Target, a GIY-YIG domain-containing protein from the Terrabacteria group: MIDTLHYVYIVRCKDDTLYTGYTTNVERRVAMHNAGKGARYTRARLPVVLMMSWQFASKGDALRTEYALKRYPRSQKLRLLASPDLLTQAMSVTDCTLE

Starting antibody Fv, numbered sequentially along each chain: VH: QVQLQESGPGLVKPSQTLSLTCSFSGFSLSDDGFVAGWIRQPSGKGLEWLAHIYYSDDTDYNPSLKSRLTISKDTSKNQVSLKITSVTAADTAVYFCAHIDLLRFYFDYWGQGTLVTVSS VL: DIQMTQSTSSLSASVGDRVTITCRASQSVNKRLNWYQQKPGKAVKLLIYYASKLQSGVPSRFSGSGSGTDYTLTISSLQQEDFATYFCQQNLSDAWTFGQGTKLEIK

Structure prediction before any mutation:
Amino acid sequence: MIDTLHYVYIVRCKDDTLYTGYTTNVERRVAMHNAGKGARYTRARLPVVLMMSWQFASKGDALRTEYALKRYPRSQKLRLLASPDLLTQAMSVTDCTLE
Amino acid sequence: QVQLQESGPGLVKPSQTLSLTCSFSGFSLSDDGFVAGWIRQPSGKGLEWLAHIYYSDDTDYNPSLKSRLTISKDTSKNQVSLKITSVTAADTAVYFCAHIDLLRFYFDYWGQGTLVTVSS
Amino acid sequence: DIQMTQSTSSLSASVGDRVTITCRASQSVNKRLNWYQQKPGKAVKLLIYYASKLQSGVPSRFSGSGSGTDYTLTISSLQQEDFATYFCQQNLSDAWTFGQGTKLEIK
């Protein structure tokens, strides 16, 4: 049995804002954004460029990570893009930082 | 005040489909980050997780029961539902719905439970 | 599936006792382990999450510890209201599983 992998990703929009999403296929999802078939936020700000993605074996961990990241201010997302390993560490202490 | 209320048939005949509904107050199913699940407990036995449904309509199912389970939500009614097909006596249990704290990943609010008996 | 085993199904104790309840996972769960309390007629209550973190409103006599496959719930000085059934639960995998429960009874 082949396990489905799950991804949280950040794209940069045309207006230089950052958008966080979840998918099982990053390439396909980014293509859907750029075809105008993605989220309402990104449709108004095309094109989008993939900045980073993180892989998870657990759907639940990916979804709760996406939820947490959507609440990060831009400066924290930029730190994360510069140091991807910080996301793994943030998940280890999620309860403390997200309260 | 958060309240979860299960509603079910009480008695179901073998081979039929068991349908359960959980009504939420104090949470909106349309809220970003909403997650809920179903747990059951046969008489005198432990707890068995059945399914989760996420705000995104993503779902997780207990692998041993997955072929018989369907979890869904109706945001307009603020309800989460579970269906179990082809029931047998082994499906007799108290069924709980519960809310899940998405960030800390535990069941934070539980309904009172509803007994379902599978009997001829 | 990750199996959670509570080898003791029933435990007798007196008010004031220090009580330890154990839980073993079939593989490492990396502290992804919660403890719940169930009493007849009452809603199930979360006590401990992430192996050792105390939920808001839970008395400080409850504590959790452990890592890898072996976890414990400790009640430092048992109170009358603590007689209940206790379940561990792992959330590492998408298939959440509970231990069989340990019933804490009055000696």

All structures and effects here come from comparing computed models, and none is measured.

The first variant makes heavy-chain D58N in CDR-H2 and L102I in CDR-H3. The aspartate rests against target K59 and L63, and the leucine against target R64 and Y67. The pair ranks higher than the start and becomes the parent, the design on which further substitutions are made. Both new residues keep the same partners, while heavy-chain Y55 trades a hydrogen bond to target E66 for contact with Y67. The benefit may be a subtle improvement in fit, from either substitution.

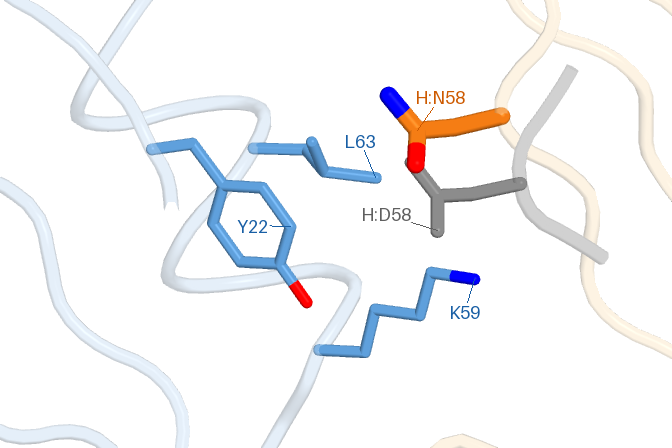
Heavy-chain D58N near target Y22, K59 and L63, with the old side chain gray, the new one orange and target residues blue. In every panel, a dashed line is a polar contact in that particular model; the description keeps to bonds found in a majority of the models.

Next come heavy-chain Y55R and light-chain Y50D, one in each CDR2. The first tyrosine lies against target Y67, the second against target V93 and T94. Predicted affinity falls sharply, and the parent stays. The antibody can no longer be placed reliably, so there are no new contacts to read. Replacing two aromatic surfaces with charges may make the interface costly to desolvate.

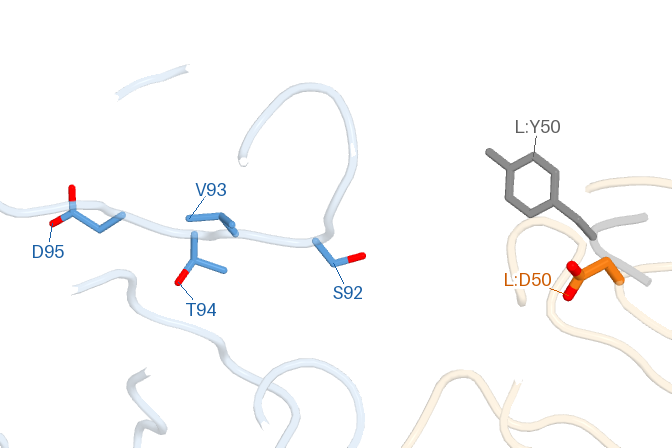
Light-chain Y50D beside target S92, V93, T94 and D95.

Heavy-chain Y54V and T59Q are combined with light-chain D94Q in CDR-L3. In the parent, heavy-chain Y54 covers target L63, and T59 makes a backbone hydrogen bond with target K59. Light-chain D94 nestles against target S58 and K59, hydrogen bonding to S58 and the backbone of K59 and G60. The variant ranks far lower, with no dependable pose. A short carboxylate suits the exposed backbone amides at the start of a helix, so glutamine may fit poorly here, though the other substitutions could contribute.

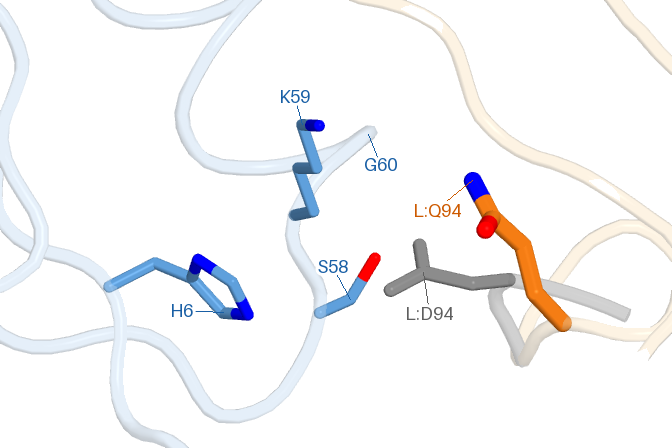
Light-chain D94Q, overlaid on the parent's pose, with target H6, S58, K59 and G60.

Heavy-chain R104N and light-chain R32A replace two arginines. The first, in CDR-H3, only grazes target T94 and D95. The second, in CDR-L1, forms a salt bridge with target D61 while sitting near the like charge of target R64. Together they are expected to hurt badly, and no convincing complex emerges. Losing the charge pair with D61 is a plausible cause, but it is not tested alone.

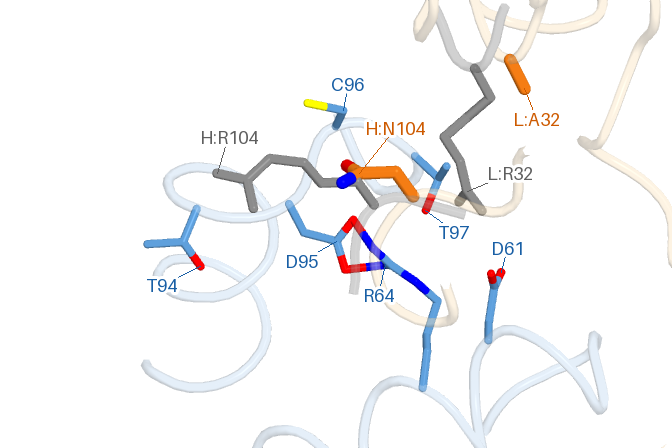
Light-chain R32A and heavy-chain R104N with target D61, R64, T94, D95, C96 and T97.

The following variant carries heavy-chain D60N, L103M and F105L. D60 has only slight contact with target K59 and G60. L103 makes a backbone hydrogen bond to target R64 and leans on Y67 and A68, while F105 lies over target G60 and R64. Predicted affinity rises, and this becomes the parent.

Heavy-chain M103 keeps the leucine's contacts and also reaches target C96, L105 covers the same residues as the ring did, and N60 stays peripheral. A few contacts disappear elsewhere, including the hydrogen bond from light-chain D94 to target S58. The longer, flexible methionine may fill its site better, although the credit belongs to the set.

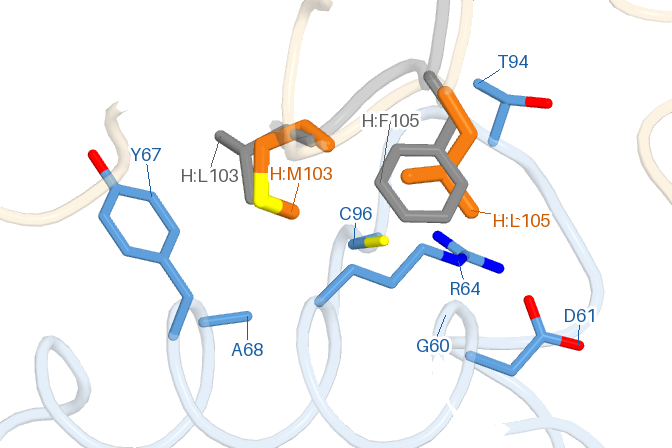
Heavy-chain L103M and F105L among target G60, D61, R64, Y67, A68, T94 and C96.

Heavy-chain Y54A and M103R change the ring on target L63 and the methionine that meets target R64, Y67, A68 and C96. The combination is predicted to be strongly deleterious, and its placement on the target is uncertain. Alanine probably leaves L63 uncovered, while arginine would bring a positive charge to a largely nonpolar patch near target R64 and R71. Either could be enough.

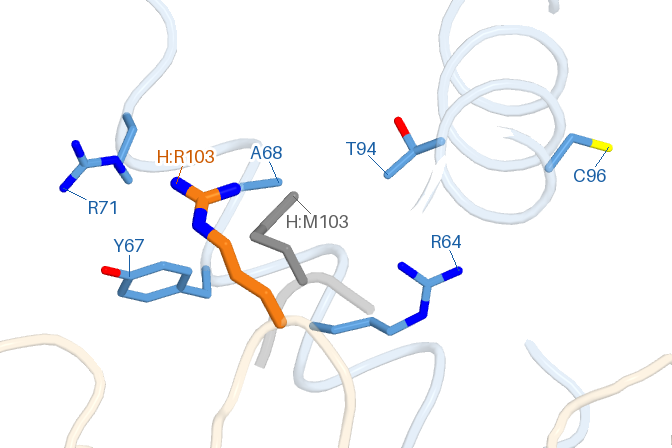
Heavy-chain M103R with target R64, Y67, A68, R71, T94 and C96.

Another variant joins heavy-chain S56D and I102L with light-chain L92Y. The serine brushes target L63, the isoleucine sits on target R64 and Y67, and the light-chain leucine just reaches target S58. It ranks far below the parent. Heavy-chain D56 lands near the like charge of target E66, heavy-chain L102 keeps both partners, and light-chain Y92 finds no lasting one. The antibody shifts, so that heavy-chain M103 leaves target Y67 and A68, and heavy-chain R104 loses the salt bridge it makes with target D95 in the parent. Repulsion from E66 is one possible trigger.

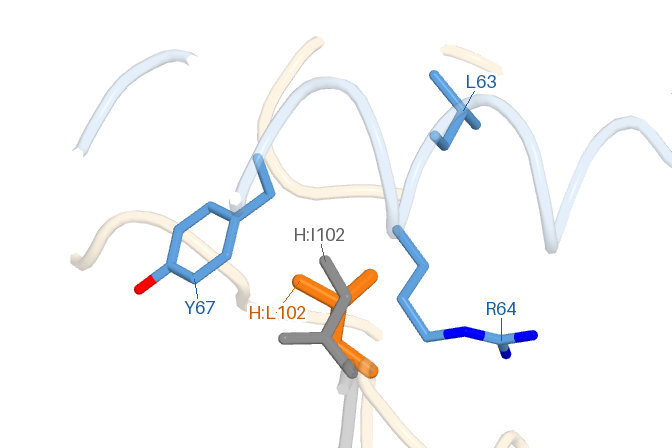
Heavy-chain I102L beside target L63, R64 and Y67.

Heavy-chain D32Y (CDR-H1) and Y55N come with the framework substitution light-chain Y49L. All three old residues make only glancing contact in this parent: D32 with target Y67 and R71, Y55 with target E66 and Y67, and Y49 with target D95. The set is predicted to be neutral and is not kept. Heavy-chain Y32 skims target Y67 and K70, and the other two new residues have no steady partner. Light-chain K53 gains contact with target C96, while heavy-chain R104 loses its salt bridge. These rim positions appear tolerant.

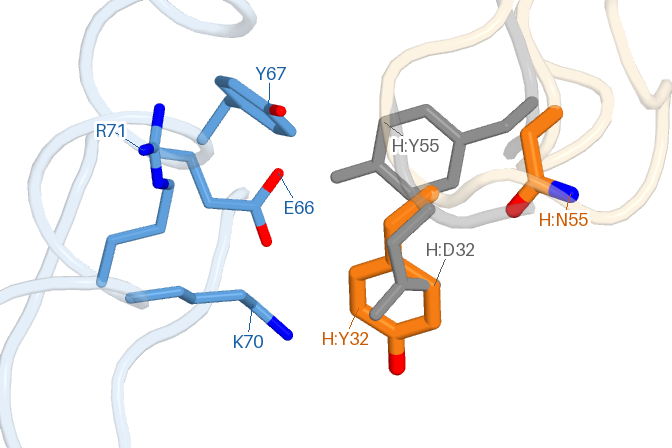
Heavy-chain D32Y and Y55N near target E66, Y67, K70 and R71.

Heavy-chain V35F is then paired with I102L. The valine, in CDR-H1, has no regular contact with the target, and the isoleucine touches target R64 and Y67. Predicted affinity is about the same, so the parent stands. F35 does not engage the target either, and L102 retains both partners amid small rearrangements nearby. Leucine seems acceptable here, which suggests that I102L alone does not explain the drop seen with S56D and L92Y.

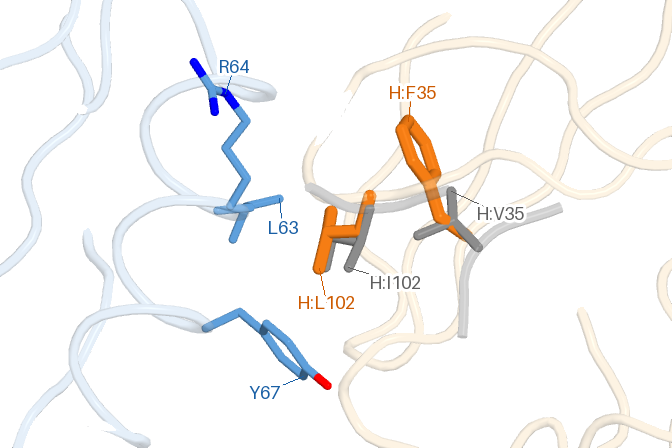
Heavy-chain I102L and V35F with target L63, R64 and Y67.

The next variant has heavy-chain T59S and N60G plus light-chain D94N. The threonine makes a backbone hydrogen bond with target K59, the asparagine lightly touches that lysine, and the aspartate holds the backbone of target K59 and G60. Predicted affinity is much lower, and the model settles on no trustworthy arrangement. Asparagine has aspartate's shape without its charge, so charge may matter at the start of this target helix. Glycine could also loosen CDR-H2.

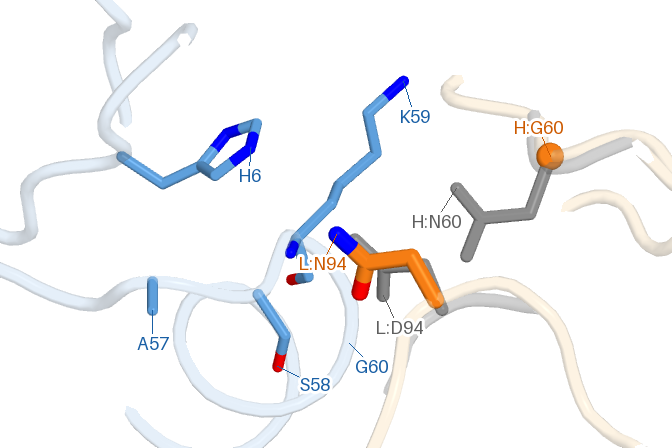
Light-chain D94N and heavy-chain N60G, overlaid on the parent's pose, with target H6, A57, S58, K59 and G60.

Heavy-chain L105I is tested with light-chain R32K and Y49N. The leucine spans target G60 and R64, the arginine pairs with target D61, and the tyrosine grazes target D95. This variant is expected to hurt and is set aside. Heavy-chain I105 retains only R64. Light-chain K32 keeps the salt bridge, still close to target R64, while N49 makes no stable contact and heavy-chain R104 loses its bridge to D95. The contacts do not single out a cause.

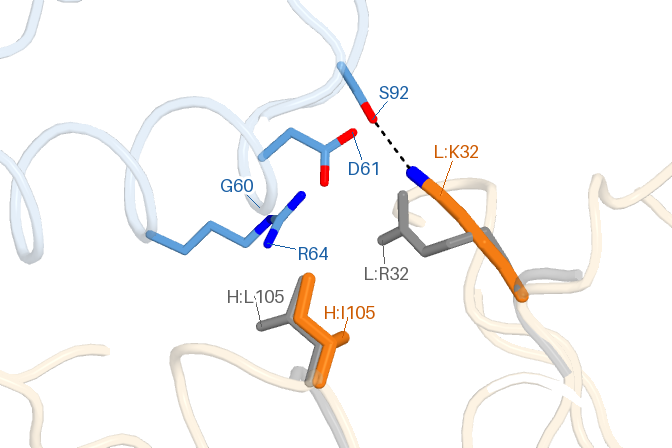
Heavy-chain L105I and light-chain R32K near target G60, D61, R64 and S92.

Heavy-chain R104Y and light-chain D94L replace, respectively, the salt bridge partner of target D95 and the aspartate lodged against target S58, K59 and G60. The pair ranks much lower. The antibody is modelled in a different place, with light-chain L94 on target K14 and P47 and heavy-chain Y104 just reaching target E27 and E99. A leucine side chain cannot accept hydrogen bonds, so the original site has probably lost an anchor.

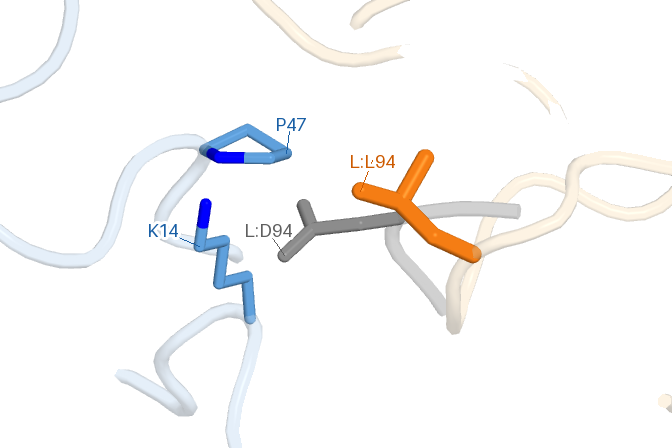
Light-chain D94L with target K14 and P47, the parent antibody superimposed on the variant's pose.

Within CDR-H3, heavy-chain R104H and L105I alter the arginine paired with target D95 and the leucine over target G60 and R64. The variant ranks level with the parent, which is retained. H104 has no consistent partner and I105 touches only R64, while heavy-chain N58 regains contact with target K59. The D95 salt bridge therefore looks dispensable in this setting. Tolerance of I105 also points toward the light-chain substitutions as the cost in the R32K and Y49N variant.

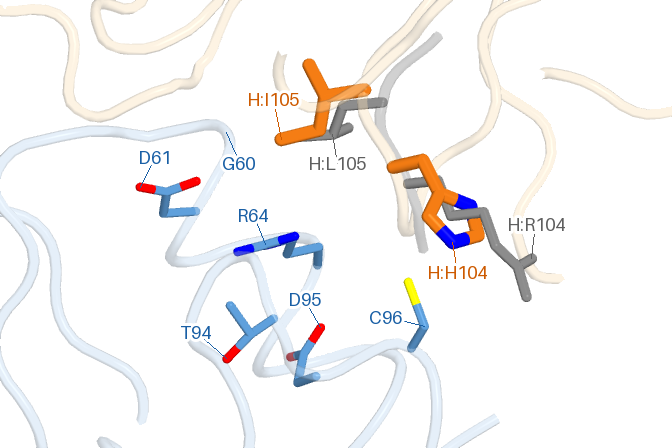
Heavy-chain L105I and R104H with target G60, D61, R64, T94, D95 and C96.

In CDR-H2, heavy-chain Y55A and N60V replace a tyrosine that skims target E66 and Y67 and an asparagine that skims target K59. The pair is predicted to be beneficial and becomes the parent. A55 has no steady contact, and V60 still only brushes K59. Elsewhere in the heavy chain, N58 now rests against target K59 and hydrogen bonds to it, and M103 takes over from I102 in pressing against target R64. The gain seems indirect, perhaps from the loops settling differently.

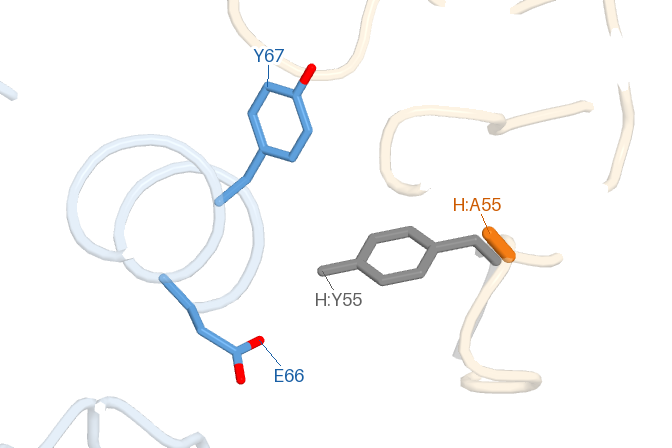
Heavy-chain Y55A beside target E66 and Y67.

Heavy-chain I102L is now combined with R104S. In this parent, the isoleucine lies on target Y67 and the arginine pairs with target D95. Predicted affinity falls steeply. L102 touches target R64 and Y67, S104 has no lasting partner, and heavy-chain M103 comes away from target Y67 and A68. Since I102L and R104H each appear in neutral variants, the lost salt bridge is an incomplete explanation. Changing both neighbors of M103, one to a small residue, may disturb how the loop presents it.

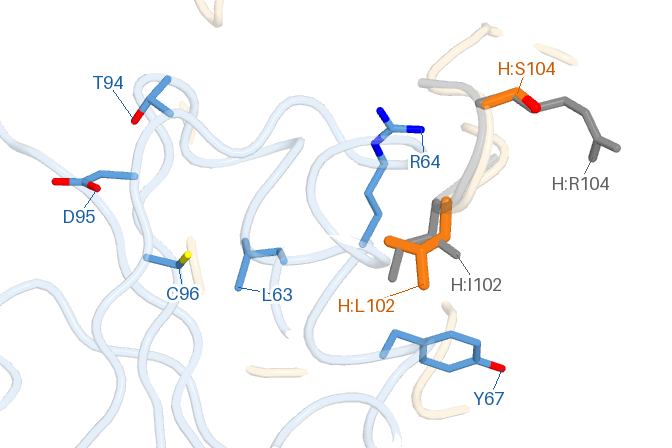
Heavy-chain I102L and R104S with target L63, R64, Y67, T94, D95 and C96.

Heavy-chain V60D is paired with light-chain A95V in CDR-L3. The valine lightly touches target K59, and the alanine has no steady target contact. The variant ranks lower and is not kept. Heavy-chain D60 forms a salt bridge with K59, but N58 loses its hydrogen bond to that lysine and M103 loses its packing against target R64. Light-chain V95 stays out of contact. The aspartate may compete with N58 for the lysine without repaying its desolvation, or the valine may strain CDR-L3.

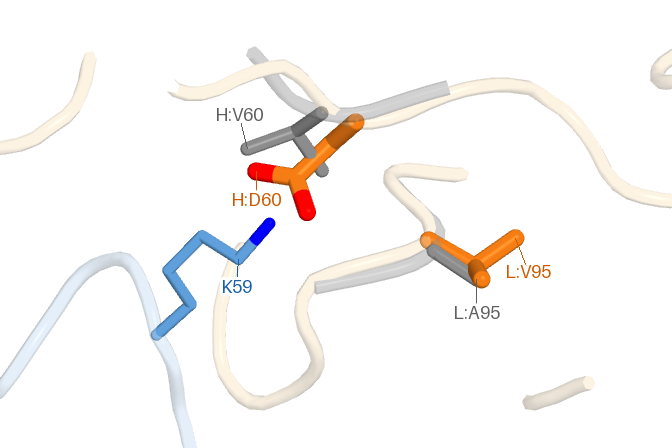
Heavy-chain V60D and light-chain A95V with target K59.

The best design overall is the parent established by Y55A and N60V. It carries heavy-chain Y55A, D58N, D60V, L102I, L103M and F105L with an unchanged light chain, ranks far higher than the start, and has a confidently modelled interface.

Its sequence: VH: QVQLQESGPGLVKPSQTLSLTCSFSGFSLSDDGFVAGWIRQPSGKGLEWLAHIYASDNTVYNPSLKSRLTISKDTSKNQVSLKITSVTAADTAVYFCAHIDIMRLYFDYWGQGTLVTVSS VL: DIQMTQSTSSLSASVGDRVTITCRASQSVNKRLNWYQQKPGKAVKLLIYYASKLQSGVPSRFSGSGSGTDYTLTISSLQQEDFATYFCQQNLSDAWTFGQGTKLEIK

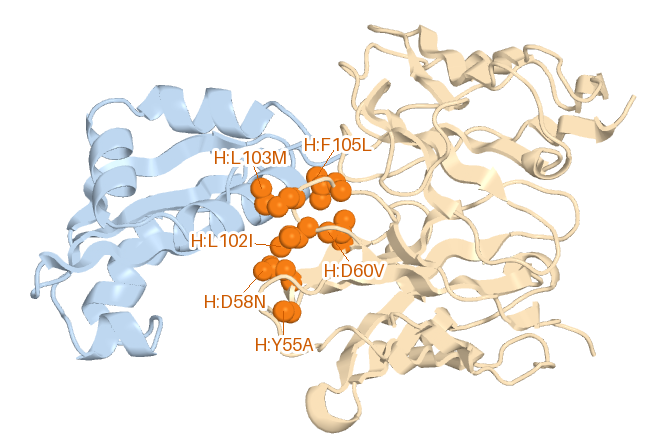
The whole final complex, with the target pale blue, the antibody pale orange and side chains that differ from the start as orange spheres.

The predictions favor a binder that lays nonpolar side chains along the target helix running from K59 through A68. That means an aromatic heavy-chain Y54 on target L63, isoleucine or leucine at heavy-chain 102 and 105, and methionine at heavy-chain 103. In the best design, this methionine meets target R64, Y67, A68 and M91 and makes a backbone hydrogen bond to R64.

Around that core, they favor light-chain D94 at the start of the helix, light-chain R32 opposite target D61, and heavy-chain N58 and T59 hydrogen bonding to target K59. Heavy-chain 55 can be small, and heavy-chain 60 does best in designs with an uncharged valine or asparagine. Heavy-chain R104 and light-chain Y49 and K53 engage target D95, though the salt bridge there can be spared.

The changes to avoid, all inferred from combined substitutions, are replacing light-chain D94 or R32, shrinking heavy-chain Y54, and cutting heavy-chain R104 down to serine or asparagine. The predictions also disfavor variants with arginine at heavy-chain 55 or 103, or aspartate at heavy-chain 56 or light-chain 50.